Student: The target is a Dopey N-terminal domain-containing protein from Trametes.

Target sequence: MALPTSDNNWEYVRASAAAALSEVYPRKRVEKALDFVQLVRRQLAGRPAAYDHFFKALKLYEEGRVELVDVLLQLMILCASTPKLLQELNYFLPQGYSYQTSFGMPQNVELITPMGTVPHTSVATAQ

Starting minibinder: MSARAEARSGLVLLLRVYILVYYLDNRRRRGDDDDKDKERRYEDRLFRLARSTAGFRRIRRILFRLRRRP

This is the structural model for those sequences.
């Protein structure tokens, strides 16, 4: 689904968001976050429900309605078919948290936390 | 700003970037509240996942078990 109405619409949106957020955050972090959101738009373009669910999961976390581990597990399930999104999301996670995929087996995504490692149970095995 | 505060703000930064992008896109489209109906259906699916908070509680209990018995 095409989100922008013209070829320049993303550049307008990007410039407007960068101007608004660079007063609070370092500009390079804002630009990296914008690149990530563009990646989400591209990777989930065929799944508009998943695009909106990504946003709502982050909103629940920001509102304090879920804990960090809970939102990271929700995002792991949501992005199981797009592991590149999980790899890029690692940049934004606090120390001690990361997604890891085993080489050769992308369905074996795990969430590493300071409390331990949580496998993706829906993909783990048919056993 | 500490490394922990910066890491925590990374997810909040993503959320704020996403909200601004979403708002700017919807402002240009304006109009019929189509996004309200789609948002309601997406919320229902999200609530269905949240009603399986037994799944989240199972995941949290698995996490405690892994920590407790390495």
């Amino acid at each position: 689904m095409a989100l922008p109405t013209s070829d320049n619409n993303w550049e307008y949106v990007r410039a407007s968001a960068a101007a608004a957020l660079s007063e609070v955050y370092p500009r390079k972090r804002v630009e990296k976050a914008l690149d990530f959101v563009q990646l989400v738009r591209r990777q989930l373009a065929g799944r508009p429900a998943a695009y909106d669910h990504f946003f709502k999961a982050l909103k629940l976390y920001e509102e304090g309605r879920v804990e960090l581990v809970d939102v990271l597990l929700q995002l792991m399930i949501l992005c199981a078919s797009t592991p590149k999104l999980l790899q890029e999301l690692n940049y934004f996670l606090p120390q001690g948290y990361s997604y890891q995929t085993s080489f050769g087996m992308p369905q074996n995504v795990e969430l590493i936390t300071p409390m331990g490692t949580v496998p993706h149970t829906s993909v783990a095995t048919a056993q | 700003m500490s490394a922990r505060a910066e890491a925590r703000s990374g997810l909040v930064l993503l959320l704020r970037v996403y909200i601004l992008v979403y708002y700017l896109d919807n402002r240009r489209r304006r109009g019929d509240d189509d996004d309200k109906d789609k948002e309601r259906r997406y919320e229902d699916r999200l609530f269905r996942l949240a009603r399986s908070t037994a799944g989240f509680r199972r995941i949290r209990r698995i996490l405690f078990r892994l920590r407790r018995r390495p």

Tutor: Every structure and binding outcome here is computed rather than measured.

Student: The starting binder has no reliable placement on the target. Do L14K, R28K and R45Y make it a better binder?

Tutor: No, a worse one by prediction. The mutant also lacks a reliable placement, so contacts cannot explain why. The start remains our baseline, the best design so far.

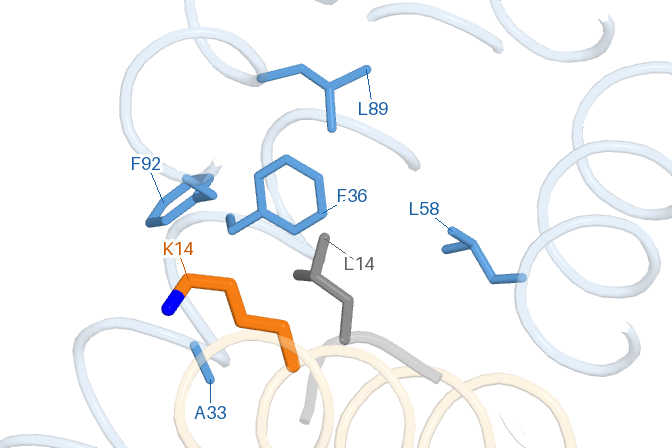
Binder mutation L14K, with the old side chain gray, the new one orange, and target Ala33, Phe36, Leu58, Leu89 and Phe92 blue. These views use one predicted model apiece and draw its polar contacts as dashes; only those that persist from model to model count as bonds in the text.

Student: With no dependable contacts to go on, how does the E6R, V17A mutant stack up against the baseline?

Tutor: It is predicted to come out ahead, and becomes the baseline. Binder Arg6 rests against target Gly64, while binder Ala17 grazes target Leu21, Ala33, Leu34 and Val37. A small side chain may let the helix settle against that hydrophobic patch, though either mutation could be responsible.

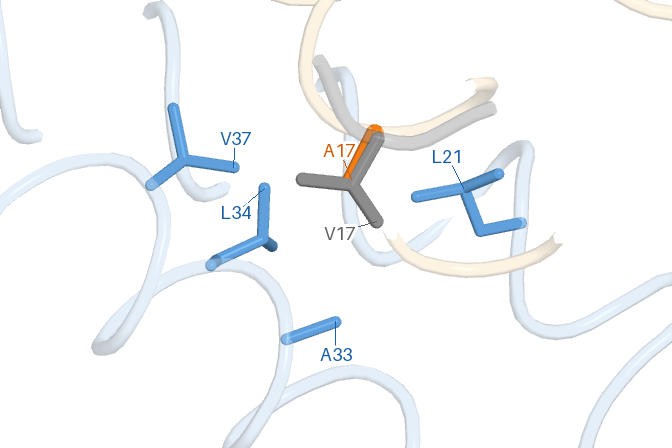
Binder mutation V17A with target Leu21, Ala33, Leu34 and Val37.

Student: Binder Val12 lies against target Glu62, and binder Leu24 against target Val13, Ser16 and Ala17. Are V12W and L24F worth making?

Tutor: Not for binding; no real change is expected, so the baseline stays. Both aromatics keep the same partners, and the binder shifts, gaining some contacts and losing others. Extra bulk seems to offer little here.

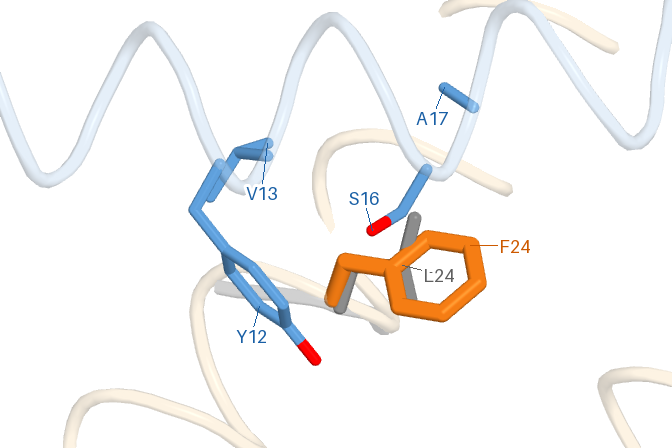
Binder mutation L24F with target Tyr12, Val13, Ser16 and Ala17.

Student: Binder Ala17 skims that hydrophobic patch, and Ile62 has no consistent target contact. Is the A17Q, I62L mutant worse at binding than the baseline?

Tutor: Yes, it is predicted to be worse, and is set aside. It no longer has a reliable placement. Glutamine may be too long and polar for the patch, although I62L could contribute.

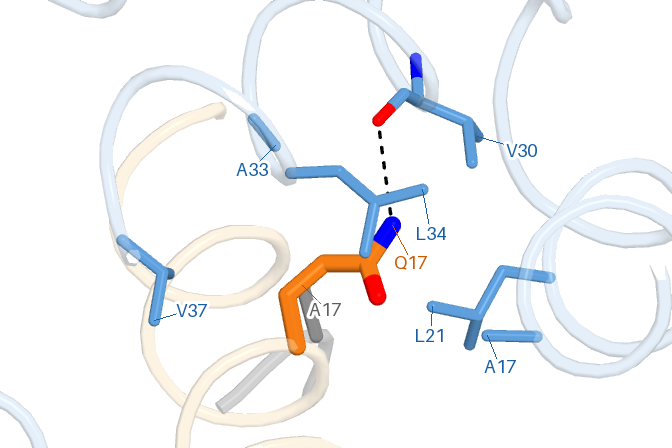
Binder mutation A17Q with target Ala17, Leu21, Val30, Ala33, Leu34 and Val37.

Student: Neither Tyr22 nor Lys36 of the binder consistently touches the target. Do Y22E and K36R improve binding?

Tutor: Yes, they are predicted to, and both carry forward. The binder shifts, and its Glu22 forms a salt bridge with target Arg41 and a hydrogen bond to target Tyr51. Binder Arg36 finds no partner, so the new charge pair is a plausible explanation, though it is not isolated.

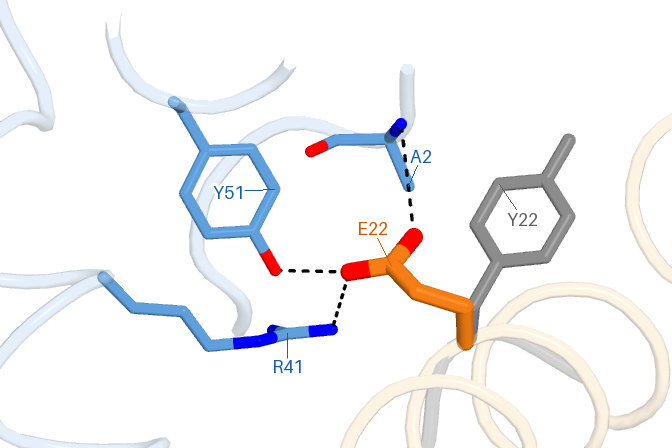
Binder mutation Y22E with target Ala2, Arg41 and Tyr51.

Student: Binder Tyr18 contacts target Tyr51 and Phe55, while binder Leu49 has no regular partner. How does Y18R with L49A compare with the baseline?

Tutor: Roughly level in predicted binding, so neither is kept. In a shifted pose, binder Arg18 touches both rings and target Val37. Its long hydrocarbon stem may stand in for tyrosine.

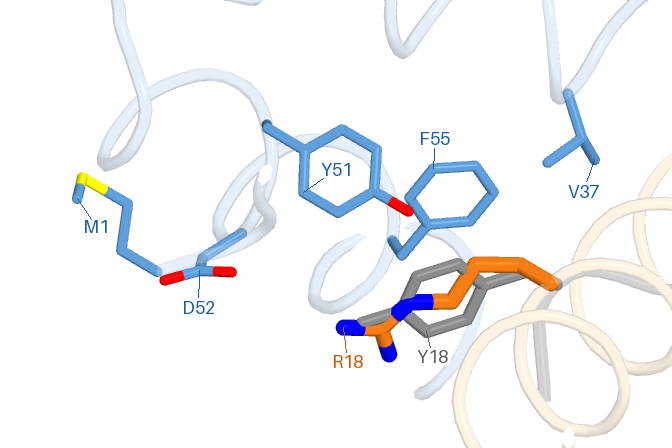
Binder mutation Y18R with target Val37, Tyr51, Asp52 and Phe55.

Student: Binder Leu15 sits against target Leu58, Lys59 and Glu62. Is L15V worthwhile, along with L49W at the binder's unengaged Leu49?

Tutor: Not for binding, which is expected to stay about the same, so the baseline holds. Binder Val15 keeps those partners, suggesting a smaller hydrophobic residue suffices. The pose moves, with binder Trp49 brushing target Glu62 and binder Arg45 pairing with target Glu62 and Glu63, to no evident net benefit.

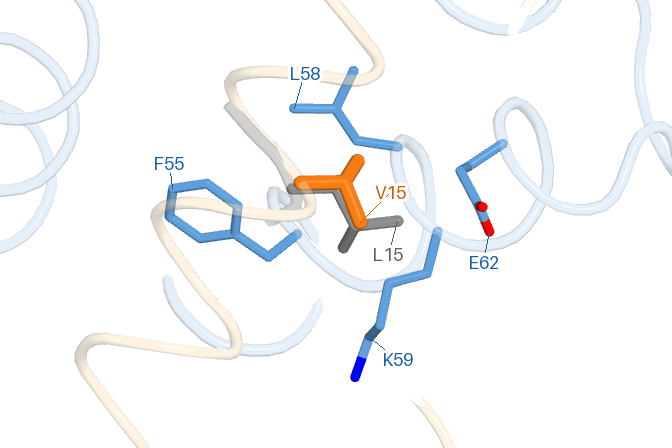
Binder mutation L15V with target Phe55, Leu58, Lys59 and Glu62.

Student: Binder Glu22 engages target Arg41 and Tyr51, and binder Leu49 still has no partner. Is the E22K, L49A mutant worse at binding?

Tutor: No, it is computed to be about equivalent, and the baseline stays. The binder shifts and its Lys22 forms a salt bridge with target Asp52, while its Ala49 stays unengaged. This region apparently offers a partner for either charge.

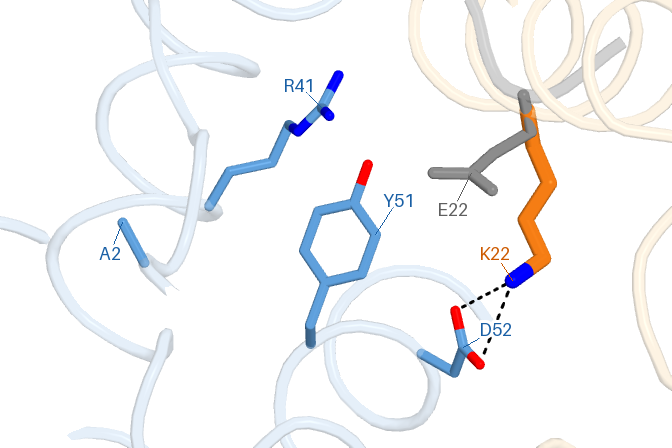
Binder mutation E22K with target Arg41, Tyr51 and Asp52.

Student: Binder Met1 grazes target Tyr61, and binder Arg16 lies against target Tyr25 and hydrogen-bonds to it. Do M1Y and R16W make a better binder?

Tutor: No, predicted binding is much the same, and neither is adopted. Binder Tyr1 brushes target Glu67. Binder Trp16 loses the hydrogen bond and only skims target Leu21 and Tyr25. That bond may be dispensable, or offset by binder Leu49 now meeting target Lys59.

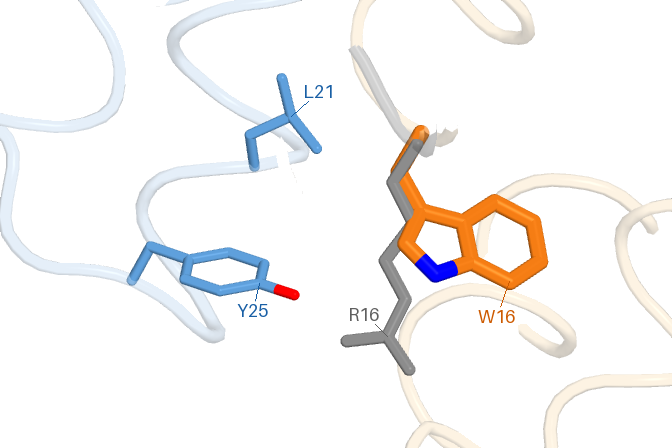
Binder mutation R16W with target Leu21 and Tyr25.

Student: Binder Asp33, in a loop, and Glu39, in the third helix, make no lasting target contact. Are D33L and E39A worth it?

Tutor: Probably, yes. A large gain in binding is predicted, and both join the baseline. Binder Leu33 settles against target Tyr12, which binder Ala39 touches lightly. The pose shifts, bringing binder Val12 onto target Tyr61 and breaking hydrogen bonds to target Asn9. Nonpolar side chains likely suit the target's Tyr12 ring better than acidic ones, but the two mutations cannot be separated.

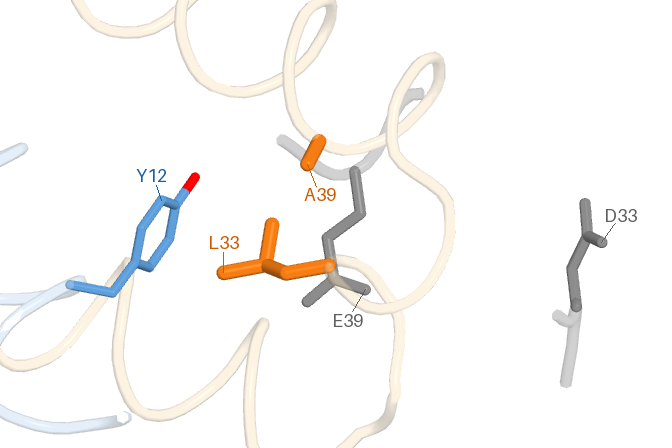
Binder mutations D33L and E39A with target Tyr12, the old binder laid onto the new pose.

Student: Binder Arg8 grazes target Arg29, binder Leu14 contacts target Ala33, Phe36 and Phe92, and binder Phe47 covers target Ala19, Ala20 and Glu23. Where does the R8Q, L14A, F47E mutant stand against the baseline?

Tutor: Behind it in predicted binding, so it is dropped. Binder Gln8 keeps the light contact, but binder Ala14 only skims its neighbours, and binder Glu47 retains just target Ala20. Lost hydrophobic packing at either of these last two positions is a likely cause.

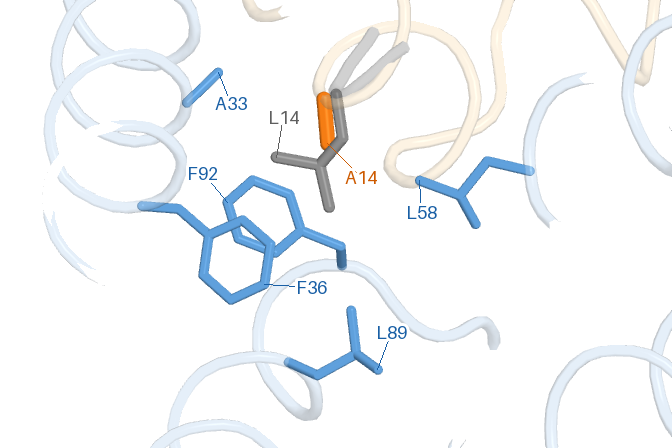
Binder mutation L14A with target Ala33, Phe36, Leu58, Leu89 and Phe92.

Student: Binder Leu11 contacts target Leu58, Tyr61 and Leu93, and binder Phe56 brushes target Leu21. Does the L11G, F56V mutant bind less well than the baseline?

Tutor: Yes, far less well by prediction, and it is discarded. Neither new residue holds a contact, and binder Arg6 and Val12 lose their packing against target Tyr61. Glycine probably leaves a hydrophobic pocket empty and may loosen the helix, though F56V could share the blame.

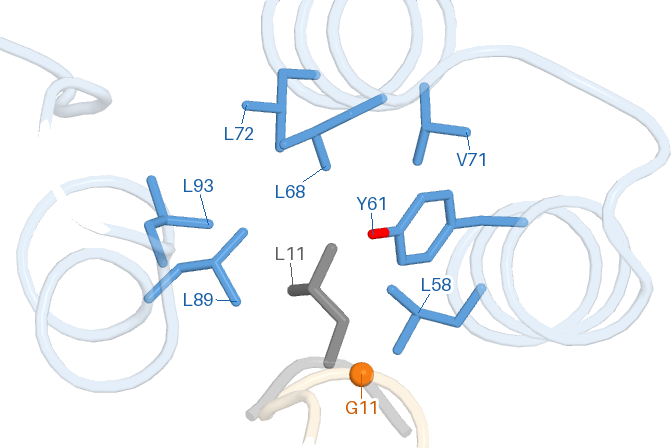
Binder mutation L11G with target Leu58, Tyr61, Leu68, Val71, Leu72, Leu89 and Leu93.

Student: Binder Leu14 meets target Ala33, Phe36 and Phe92; binder Leu15 meets target Leu58, Lys59 and Glu62; and binder Tyr18 meets target Tyr51 and Phe55. Do L14V, L15Y and Y18L make a better binder?

Tutor: Yes, according to the prediction, and all three carry forward. Binder Val14 keeps both phenylalanines, binder Tyr15 adds target Phe55, and binder Leu18 adds target Val37. Binder Ile19 also reaches target Phe55, and binder Arg6 hydrogen-bonds to the backbone of target Glu62. Together, the mutations seem to fit the second helix more closely to this aromatic surface.

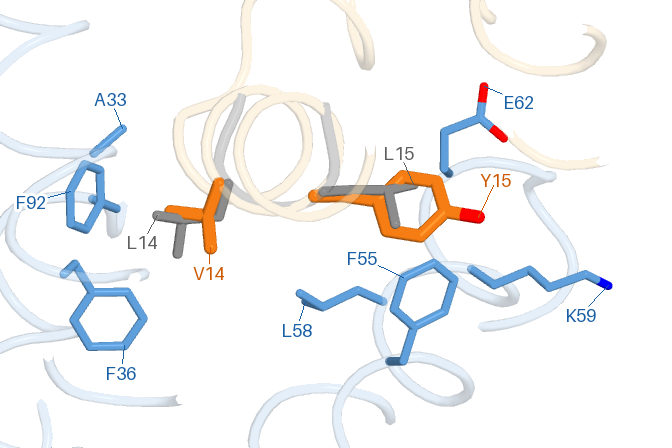
Binder mutations L14V and L15Y with target Ala33, Phe36, Phe55, Leu58, Lys59, Glu62 and Phe92.

Student: Binder Gly10 lightly touches target Arg29 and Phe92, and binder Leu13 lies against target Leu21, Tyr25, Arg29 and Ala33. How does G10D with L13F stack up?

Tutor: It is predicted to fall behind, so the baseline stands. Binder Asp10 gains a salt bridge with target Arg29, and binder Phe13 trades target Leu21 for Val30. However, binder Arg6 and Ala7 lose their hydrogen bonds to target Glu62 and Tyr25, respectively. The added bulk may displace the binder's first helix.

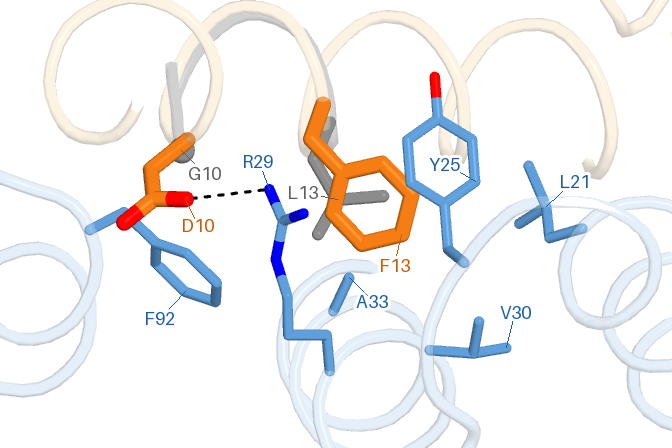
Binder mutations L13F and G10D with target Leu21, Tyr25, Arg29, Val30, Ala33 and Phe92.

Student: Binder Leu13 has those same baseline partners, and binder Tyr15 touches target Phe55, Leu58, Lys59 and Glu62. Are L13M and Y15F worth making?

Tutor: Not for binding; little change is expected, and neither is kept. Binder Met13 swaps target Leu21 for Phe92. Binder Phe15 retains the tyrosine's partners, suggesting the hydroxyl matters little.

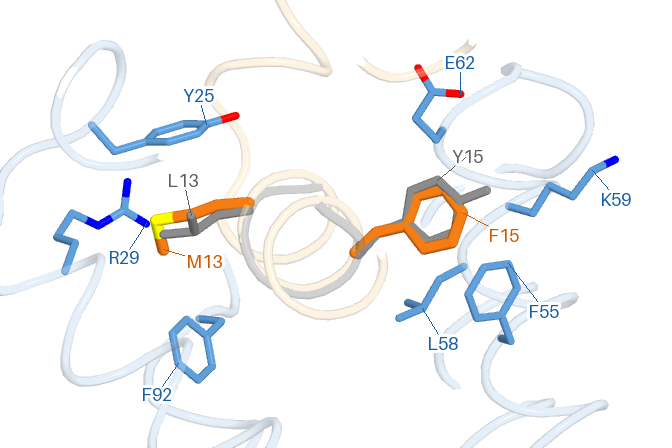
Binder mutations L13M and Y15F with target Tyr25, Arg29, Phe55, Leu58, Lys59, Glu62 and Phe92.

Student: Binder Leu24 rests on target Val13, Ser16 and Ala17, and binder Leu63 on target Phe55. Is the L24I, L63S mutant a worse binder?

Tutor: No, it is modelled as about equivalent, leaving the baseline in place. Binder Ile24 adds target Tyr12, while binder Ser63 loses contact. That fourth-helix contact may be peripheral, or the effects may cancel.

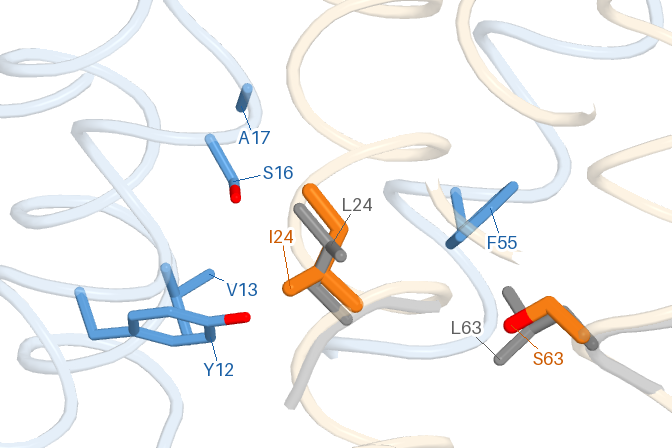
Binder mutations L24I and L63S with target Tyr12, Val13, Ser16, Ala17 and Phe55.

Student: Binder Leu11 contacts target Leu58, Tyr61, Leu89 and Leu93, and binder Asp25 forms a salt bridge with target Arg41. Do L11I and D25K improve binding?

Tutor: No, predicted binding is about the same, and neither is adopted. Binder Ile11 keeps target Tyr61 and Leu93, perhaps filling enough of the pocket. Binder Lys25 lies against target Val13 and Arg41. The contacts do not explain why replacing a salt bridge with neighbouring positive charges is tolerated.

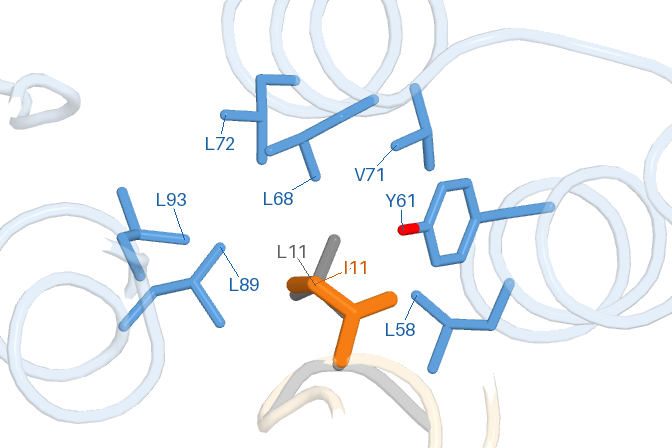
Binder mutation L11I with target Leu58, Tyr61, Leu68, Val71, Leu72, Leu89 and Leu93.

Student: Which design is best overall?

Tutor: The one carrying E6R, L14V, L15Y, V17A, Y18L, Y22E, D33L, K36R and E39A. Its interface is modelled with confidence, and it is predicted to bind far better than the start.

Final sequence: MSARARARSGLVLVYRALILVEYLDNRRRRGDLDDRDKARRYEDRLFRLARSTAGFRRIRRILFRLRRRP

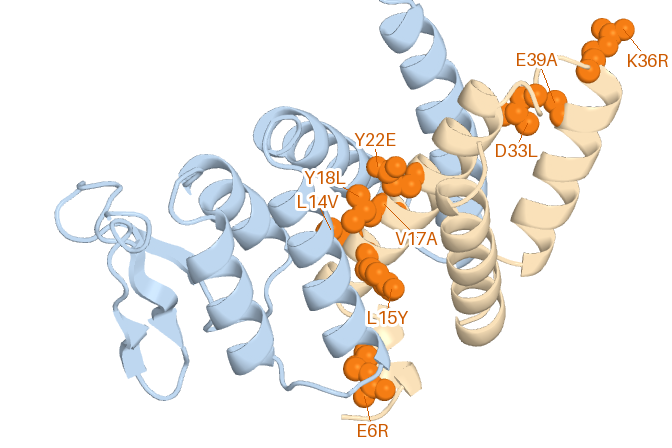
The whole final complex, with the target pale blue, the binder pale orange and side chains that differ from the start as orange spheres.

Student: What does this target want from a binder?

Tutor: The predictions favor a largely hydrophobic second helix carrying the interface. That means leucine or isoleucine at binder position 11, against target Tyr61 and Leu93, and valine or leucine at 14, against target Phe36 and Phe92. Tyrosine or phenylalanine at binder position 15 and leucine at 18 suit the surface around target Phe55, with a small alanine at binder position 17.

Further along, they favor a charged residue at binder position 22, paired with target Arg41 or Asp52. Nonpolar residues at binder positions 33 and 39, beside target Tyr12, together bring the largest predicted gain.

The binder changes to avoid, each seen only alongside other mutations, are glycine at 11, alanine or lysine at 14, glutamine at 17, glutamate at 47, and added bulk at 10 and 13. An extra salt bridge does not reliably improve predicted binding, so the predictions favor preserving the hydrophobic fit first.